Engineer: The target is a DUF1896 family protein from Bacteroidales.

Target sequence: MLELDRSLTDFNYYYFYLLQYLQLNKYQVDPDHPQIIANSIAALDAFENARRNGANVPMAEAEAISVLFSNIGESEYNTVSELILENFGDTIDLDSEIAVEYWTNQVMTDIPDLFDGVDRMAIGVDALDLELMETEIVGRIVIYLSDNGLQ

Starting minibinder: SRSIEVVYETMEVLRKVAAAGNAALFTDELEDAKSDLEDEIDAIDNGDVDVPKEVHGFLKLQLKLVKKLLS

Predicted starting complex, target first:
């Protein structure tokens, strides 16, 4: 663990960029999550380093954004929404964006711990561990919908 | 239904694997889950069991993962 003082109080441009993105995409992530702050610092460093190496501003910003999102998984809401659309469209008479949104909200509300133990921003998550986490999430949704959605 | 019971039972084994971080501790349970998954998928493929295709697809996903953990 780094004990340097920059992570807790360093709210740079990329921090606010990432936070706004997370809020707009309905992530349920604490704004003070250490990884958000660490990503914002790394993105600023990448921008400055690219500028020192001769990159123009748009190129330096592109590199900074790539670093900023380098370990950010899909939002929890979007993950559930996509799983419902891809896997349950025929079973849950989903015929509109409103129906998909309704069932996504029901899942998020009725299984509030669906993503507990899943740190989507953790660095170095093993691919098999990620697969176990994703399979657990889908399985809980399958059981929920079987019990509540259609029959 | 039996298919949903197999989904649930398999999830319980996978949760144990995830919590321990070591699939080798649960080889017998994984083999039992593999057998139950294979039997249920075969029953659905043969038309003996009728479930939504989403449940059928998820059983196959679980089987793939259980096989990886046993390999």
């Amino acid at each position: 663990m780094l004990e340097l003082d920059r992570s807790l109080t360093d709210f740079n441009y990329y921090y606010f960029y990432l936070l706004q993105y997370l809020q707009l995409n309905k992530y349920q992530v604490d704004p003070d999550h250490p990884q958000i702050i660490a990503n914002s610092i790394a993105a600023l460093d990448a921008f400055e380093n690219a500028r020192r190496n001769g990159a123009n501003v748009p190129m330096a910003e592109a590199e900074a954004i790539s670093v900023l999102f380098s370990n950010i998984g899909e939002s929890e809401y979007n993950t559930v929404s996509e799983l419902i659309l891809e896997n349950f469209g025929d079973t849950i008479d989903l015929d509109s964006e409103i129906a998909v949104e309704y069932w996504t909200n029901q899942v998020m509300t009725d299984i509030p711990d669906l993503f507990d133990g899943v740190d989507r921003m953790a660095i170095g998550v093993d691919a098999l561990d990620l697969e176990l986490m994703e399979t657990e999430i889908v399985g809980r949704i399958v059981i929920y919908l079987s019990d509540n959605g259609l029959q | 239904s039996r298919s949903i019971e197999v989904v649930y039972e398999t999830m319980e084994v996978l949760r144990k694997v995830a919590a321990a971080g070591n699939a080798a501790l649960f080889t017998d349970e994984l083999e039992d889950a593999k057998s139950d998954l294979e039997d249920e998928i075969d029953a659905i493929d043969n038309g003996d069991v009728d479930v939504p295709k989403e449940v059928h697809g998820f059983l196959k996903l679980q089987l793939k993962l259980v096989k990886k953990l046993l390999s």

Analyst: Every structure and outcome here is predicted by a model, and no binding has been measured.

Engineer: What happens with Y8W and M11Y in the binder's first helix, plus L61S in its third?

Analyst: That variant is a far poorer predicted binder. M11 originally rests against target G139, R140 and I143, while Y8 grazes target I143 and L61 grazes target T135. Afterward, the binder cannot be placed reliably. A rigid tyrosine may crowd the space beside the target's glycine, but the three changes cannot be judged separately.

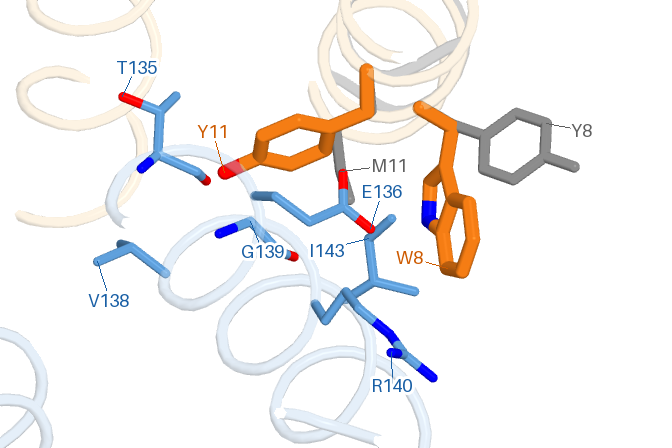
M11Y and Y8W are overlaid on the starting pose near target G139, R140 and I143, with old side chains gray, new ones orange and target residues blue. Throughout, dashed lines are the polar contacts of just the one model drawn; the discussion ignores those that don't recur across predictions.

Engineer: And M11Q alone?

Analyst: It is a poorer predicted binder than the start, with no dependable docking position. Glutamine has about methionine's reach, but its polar amide probably suits the surface around target G139 and I143 less well.

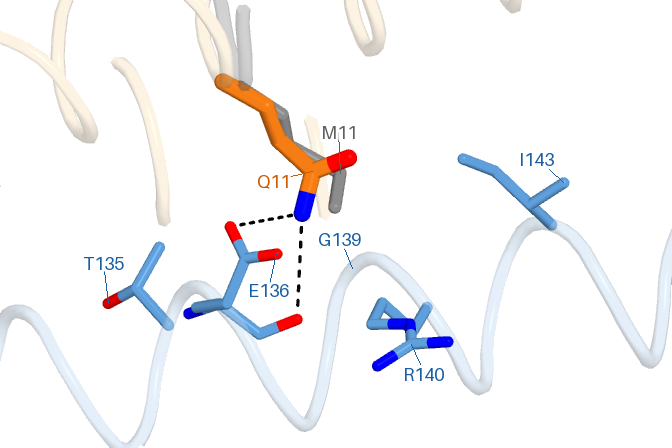
M11Q is shown with target G139, R140 and I143.

Engineer: What about L65N, in the third helix?

Analyst: Predicted binding is much poorer. Leucine nestles among target E131, L132 and T135, whereas the asparagine variant has no clear placement. A shorter, polar side chain likely gives up useful nonpolar packing, and asparagine is also less suited to helices.

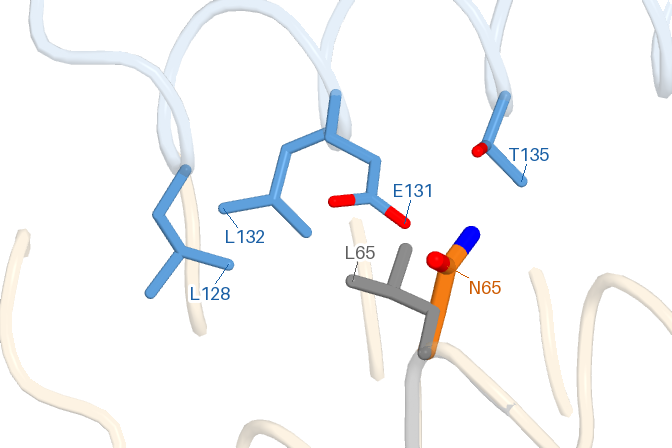
L65N is overlaid on the starting pose beside target E131, L132 and T135.

Engineer: Suppose that helix takes K53I, K68D and L69Q together.

Analyst: The result is a far poorer predicted binder. In the start, K53 and K68 form salt bridges with target D90 and E131 respectively, and L69 leans on target L128. The variant's docking is uncertain. Lost charge pairs, an acid near target E131 and a polar replacement for leucine could each contribute.

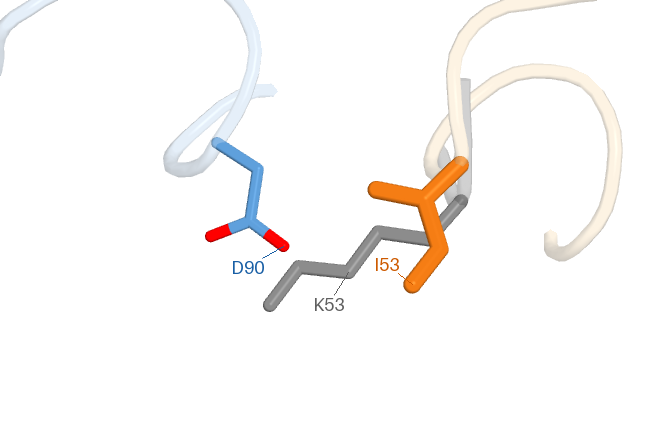
K53I is shown beside target D90.

Engineer: How does I4T, early in the first helix, fare?

Analyst: It makes a poorer predicted binder. Isoleucine sits against target S146, while threonine only brushes S146 and I143. The position may prefer a larger, less polar side chain.

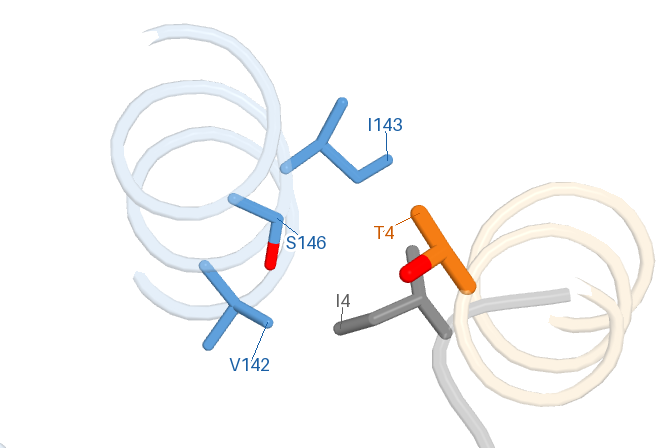
I4T appears with target V142, I143 and S146.

Engineer: What about A18I in the first helix, P52Q in a loop and L65H in the third helix?

Analyst: This is a much poorer predicted binder. A18 and P52 originally make glancing contact with target L132 and T91 respectively, and L65 fits against target E131, L132 and T135. No trustworthy arrangement emerges afterward. That agrees with a preference for leucine at binder position 65, though the other changes may share the blame.

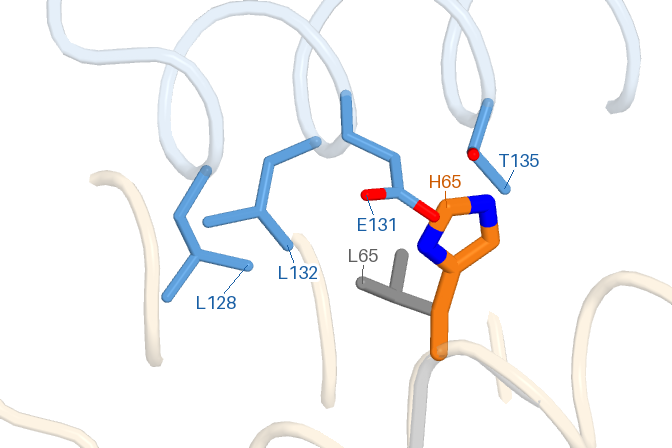
L65H is overlaid on the starting pose near target E131, L132 and T135.

Engineer: What does R15K do in the first helix?

Analyst: It gives a far poorer predicted binder. Arginine lies against target E136 and forms a salt bridge with it, despite the like charge of target R140 nearby. With lysine, the complex is poorly defined. Positive charge alone seems insufficient, so arginine's reach or its broad hydrogen-bonding tip may matter.

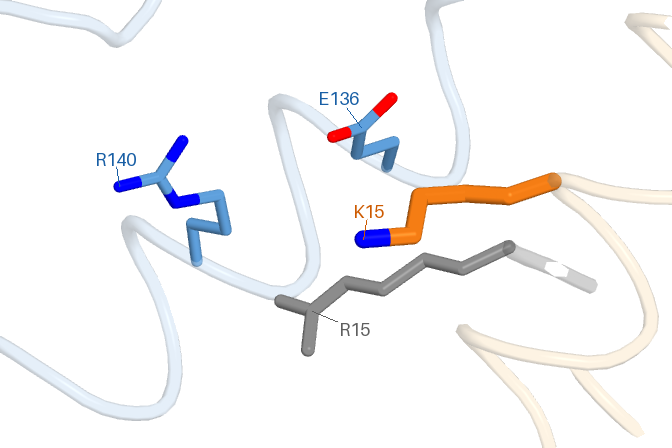
R15K is shown with target E136 and R140.

Engineer: And Q62N, in the third helix?

Analyst: Predicted binding falls sharply. Glutamine only skims target T135, yet shortening it by one carbon leaves no reliable placement. That faint contact does not explain so large an effect.

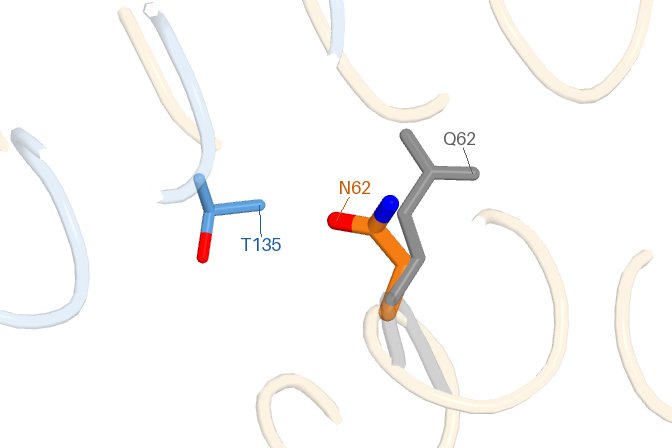
Q62N is overlaid on the starting pose beside target T135.

Engineer: Back in the first helix, how about I4M?

Analyst: It is a better predicted binder and becomes the current lead. Isoleucine's packing against target S146 gives way to a light touch on I143. Elsewhere, binder L61 settles against target V138, while binder V7 and M11 lose their packing with target I143 and R140 respectively. Flexible methionine may let the helices seat differently, but the contacts offer no clear explanation.

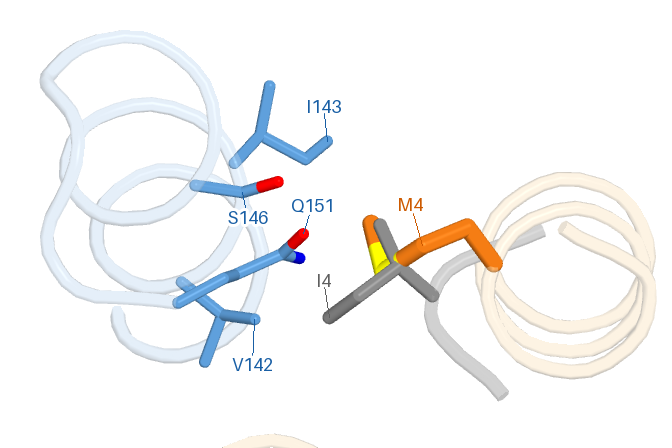
I4M appears with target V142, I143, S146 and Q151.

Engineer: On that lead, what do M11R, L14M and R15M do in the same helix?

Analyst: They produce a far poorer predicted binder. In the current lead, M11 meets target G139 and I143, L14 meets target L132, and R15 pairs with target E136. The variant has no convincing docked position. Adding charge at a nonpolar contact and removing the arginine's salt bridge are both plausible causes.

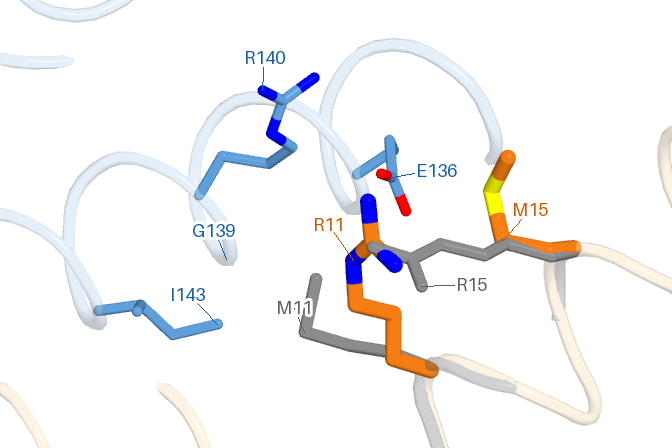
M11R and R15M are overlaid on the lead's pose near target E136, G139, R140 and I143.

Engineer: What about F58L, in the third helix?

Analyst: That makes a better predicted binder, so the current lead now carries I4M and F58L. Leucine keeps phenylalanine's contacts with target V138, G139 and V142 but gives up T135. Binder L61 now reaches target T135, and binder E54 reaches target V142. The smaller hydrophobic side chain may let its neighbors fit more closely.

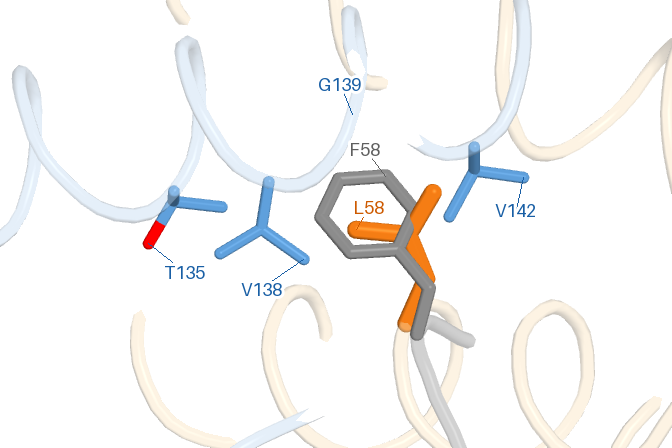
F58L is shown with target T135, V138, G139 and V142.

Engineer: And Y8V in the first helix, with G57K and L61R in the third?

Analyst: Together they give a better predicted binder, and all three join the current lead. Valine barely reaches target I143, where tyrosine packed, but binder M4 now presses against it, and binder M11 regains target R140. K57 lies against target N87, where glycine had no steady partner. R61 gives up leucine's contact with target V138, keeps T135, and adds a hydrogen bond to T135 and a salt bridge to E134. Arginine seems well matched to that polar, acidic patch, although no variant isolates its contribution.

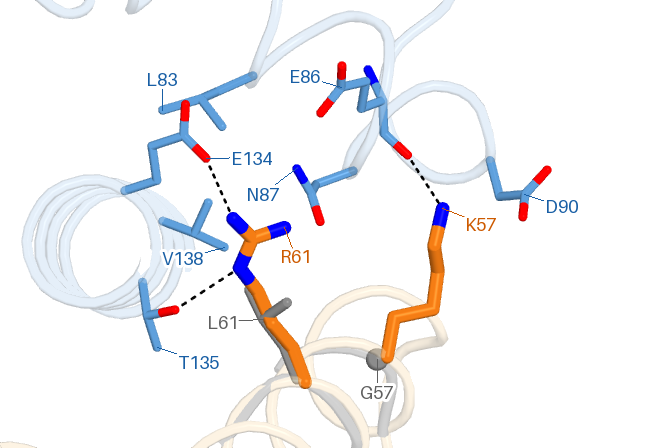
L61R and G57K appear with target N87, E134, T135 and V138.

Engineer: How does K53R fare, near the start of the third helix?

Analyst: Predicted binding is about the same, so K53 stays. Both side chains touch target D90. Arginine adds a salt bridge there, but binder K57 loses target N87, which may offset it.

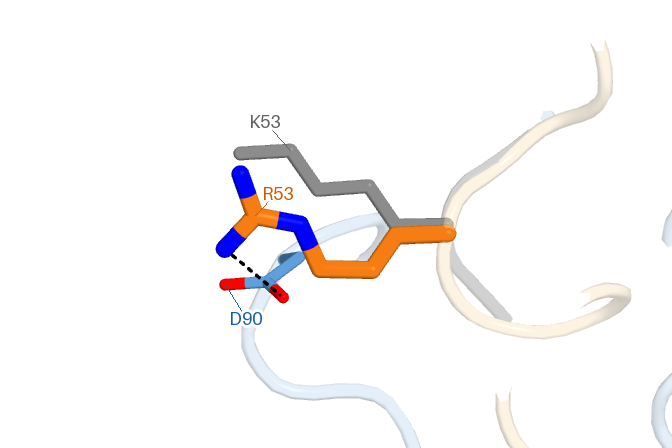
K53R is shown beside target D90.

Engineer: And K68R, at the other end of that helix?

Analyst: It is a comparable predicted binder and is not kept. Arginine retains the salt bridge to target E131 without lysine's packing, suggesting that this packing matters little.

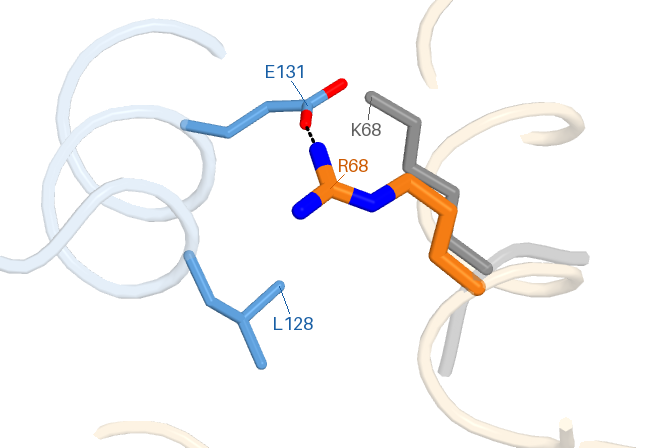
K68R appears with target L128 and E131.

Engineer: What about K68Q?

Analyst: Again, predicted binding is essentially unchanged, and K68 remains. Glutamine has no steady target contact, but binder R61 takes up a salt bridge with target E131, perhaps compensating for the one lysine made.

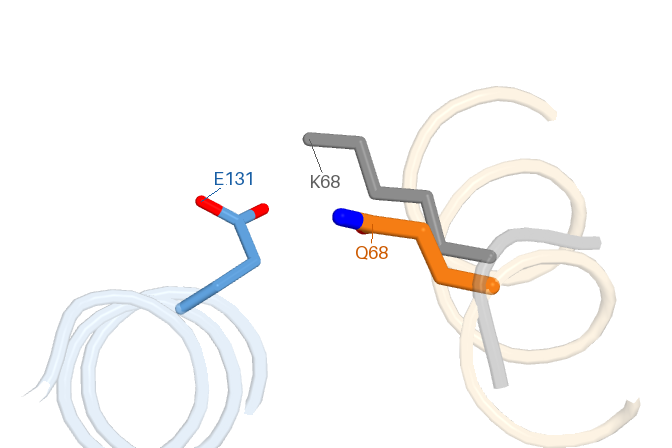
K68Q is shown beside target E131.

Engineer: Suppose the third helix takes E54L, R61T and L69V.

Analyst: That variant is a much poorer predicted binder. E54 normally tucks against target F88, T91, V142 and Q151, hydrogen bonding to T91 and Q151. R61 engages target E134 and T135, and L69 touches target L128. After the changes, the binder's position is unresolved. Leucine cannot make glutamate's side-chain hydrogen bonds, threonine lacks arginine's charge, and valine has less reach, so any of them could contribute.

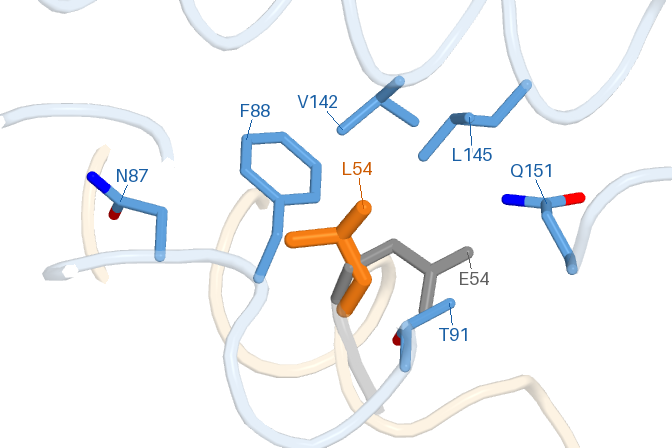
E54L is overlaid on the lead's pose near target F88, T91, V142 and Q151.

Engineer: What does Q62R do in that helix?

Analyst: It yields a poorer predicted binder. Where glutamine grazed target T135, arginine packs against it and hydrogen bonds to its backbone. Binder M4 also gains target S146, and binder V7 and V8 gain target I143. However, M11 loses target G139, K57 loses target N87, and R61 loses its hydrogen bond to target T135. The new contacts may come at the cost of more useful ones.

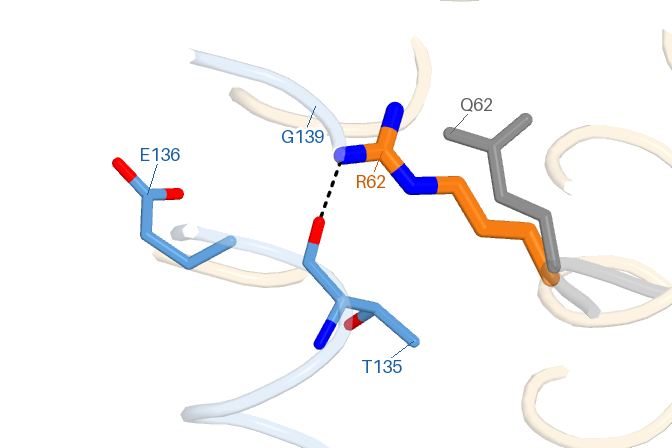
Q62R appears with target T135, E136 and G139.

Engineer: And V17N, in the first helix?

Analyst: It is a similar predicted binder, and the current lead stands. Either residue only brushes target L132, so this peripheral position appears to tolerate a polar group.

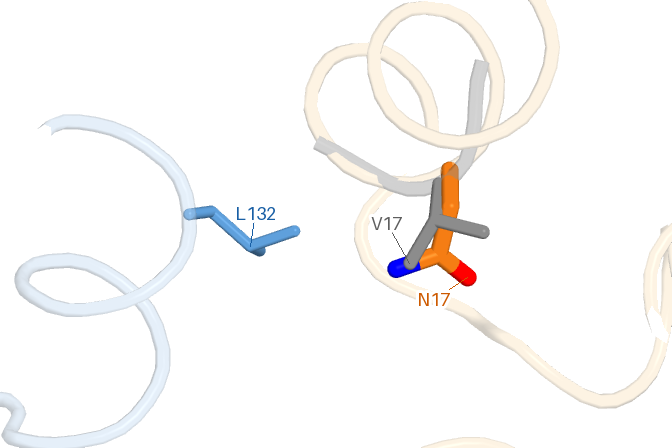
V17N is shown beside target L132.

Engineer: How about R15H in the first helix, with K57R and L58F in the third?

Analyst: The combination is a far poorer predicted binder. Histidine replaces the salt bridge and packing at target E136 with a hydrogen bond. R57 bonds to the backbone of target N87 in place of lysine's packing, and F58 adds target T135 to leucine's contacts. Binder R61 loses its packing on T135 and hydrogen bonds to target N87, while binder M4 gains target S146. The earlier single changes make the loss of R15 and the return of phenylalanine plausible causes, without separating their effects here.

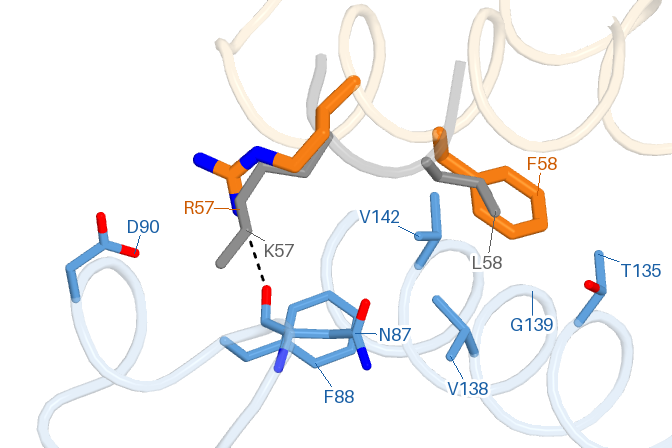
L58F and K57R appear with target N87, T135, V138, G139 and V142.

Engineer: Which variant ranks highest overall?

Analyst: The one carrying I4M, Y8V, G57K, F58L and L61R. It is a far better predicted binder than the start, with a confidently modelled interface.

Its sequence: SRSMEVVVETMEVLRKVAAAGNAALFTDELEDAKSDLEDEIDAIDNGDVDVPKEVHKLLKRQLKLVKKLLS

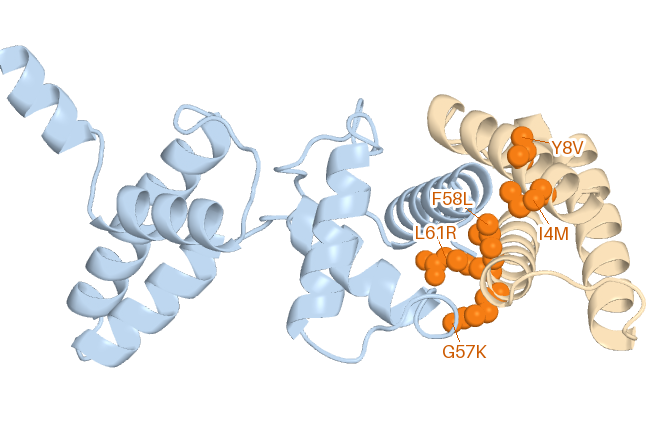
The whole final complex shows the target in pale blue and the binder in pale orange, with side chains that differ from the start as orange spheres.

Engineer: So what does this target want from a binder?

Analyst: The predictions favor methionines and leucines along the target's helical surface from L128 to I143. Binder M4, M11 and L58 cover the target's V138 to I143 stretch, while binder L14, L65 and L69 cover the area around target L128 and L132. Single changes support methionine at binder positions 4 and 11 and leucine at 58 and 65.

Around that core, they favor long polar side chains: R15 paired with target E136, R61 with target E134 and T135, K57 against target N87, and E54 hydrogen bonded to target T91 and Q151. Of these, only R15 is supported by a single change. Binder Q62 is also preferred, despite its faint contact, while positions 17, 53 and 68 tolerate the single changes tried.

The predictions argue against polar replacements at binder positions 4, 11 and 65, phenylalanine at 58, lysine at 15, and asparagine or arginine at 62.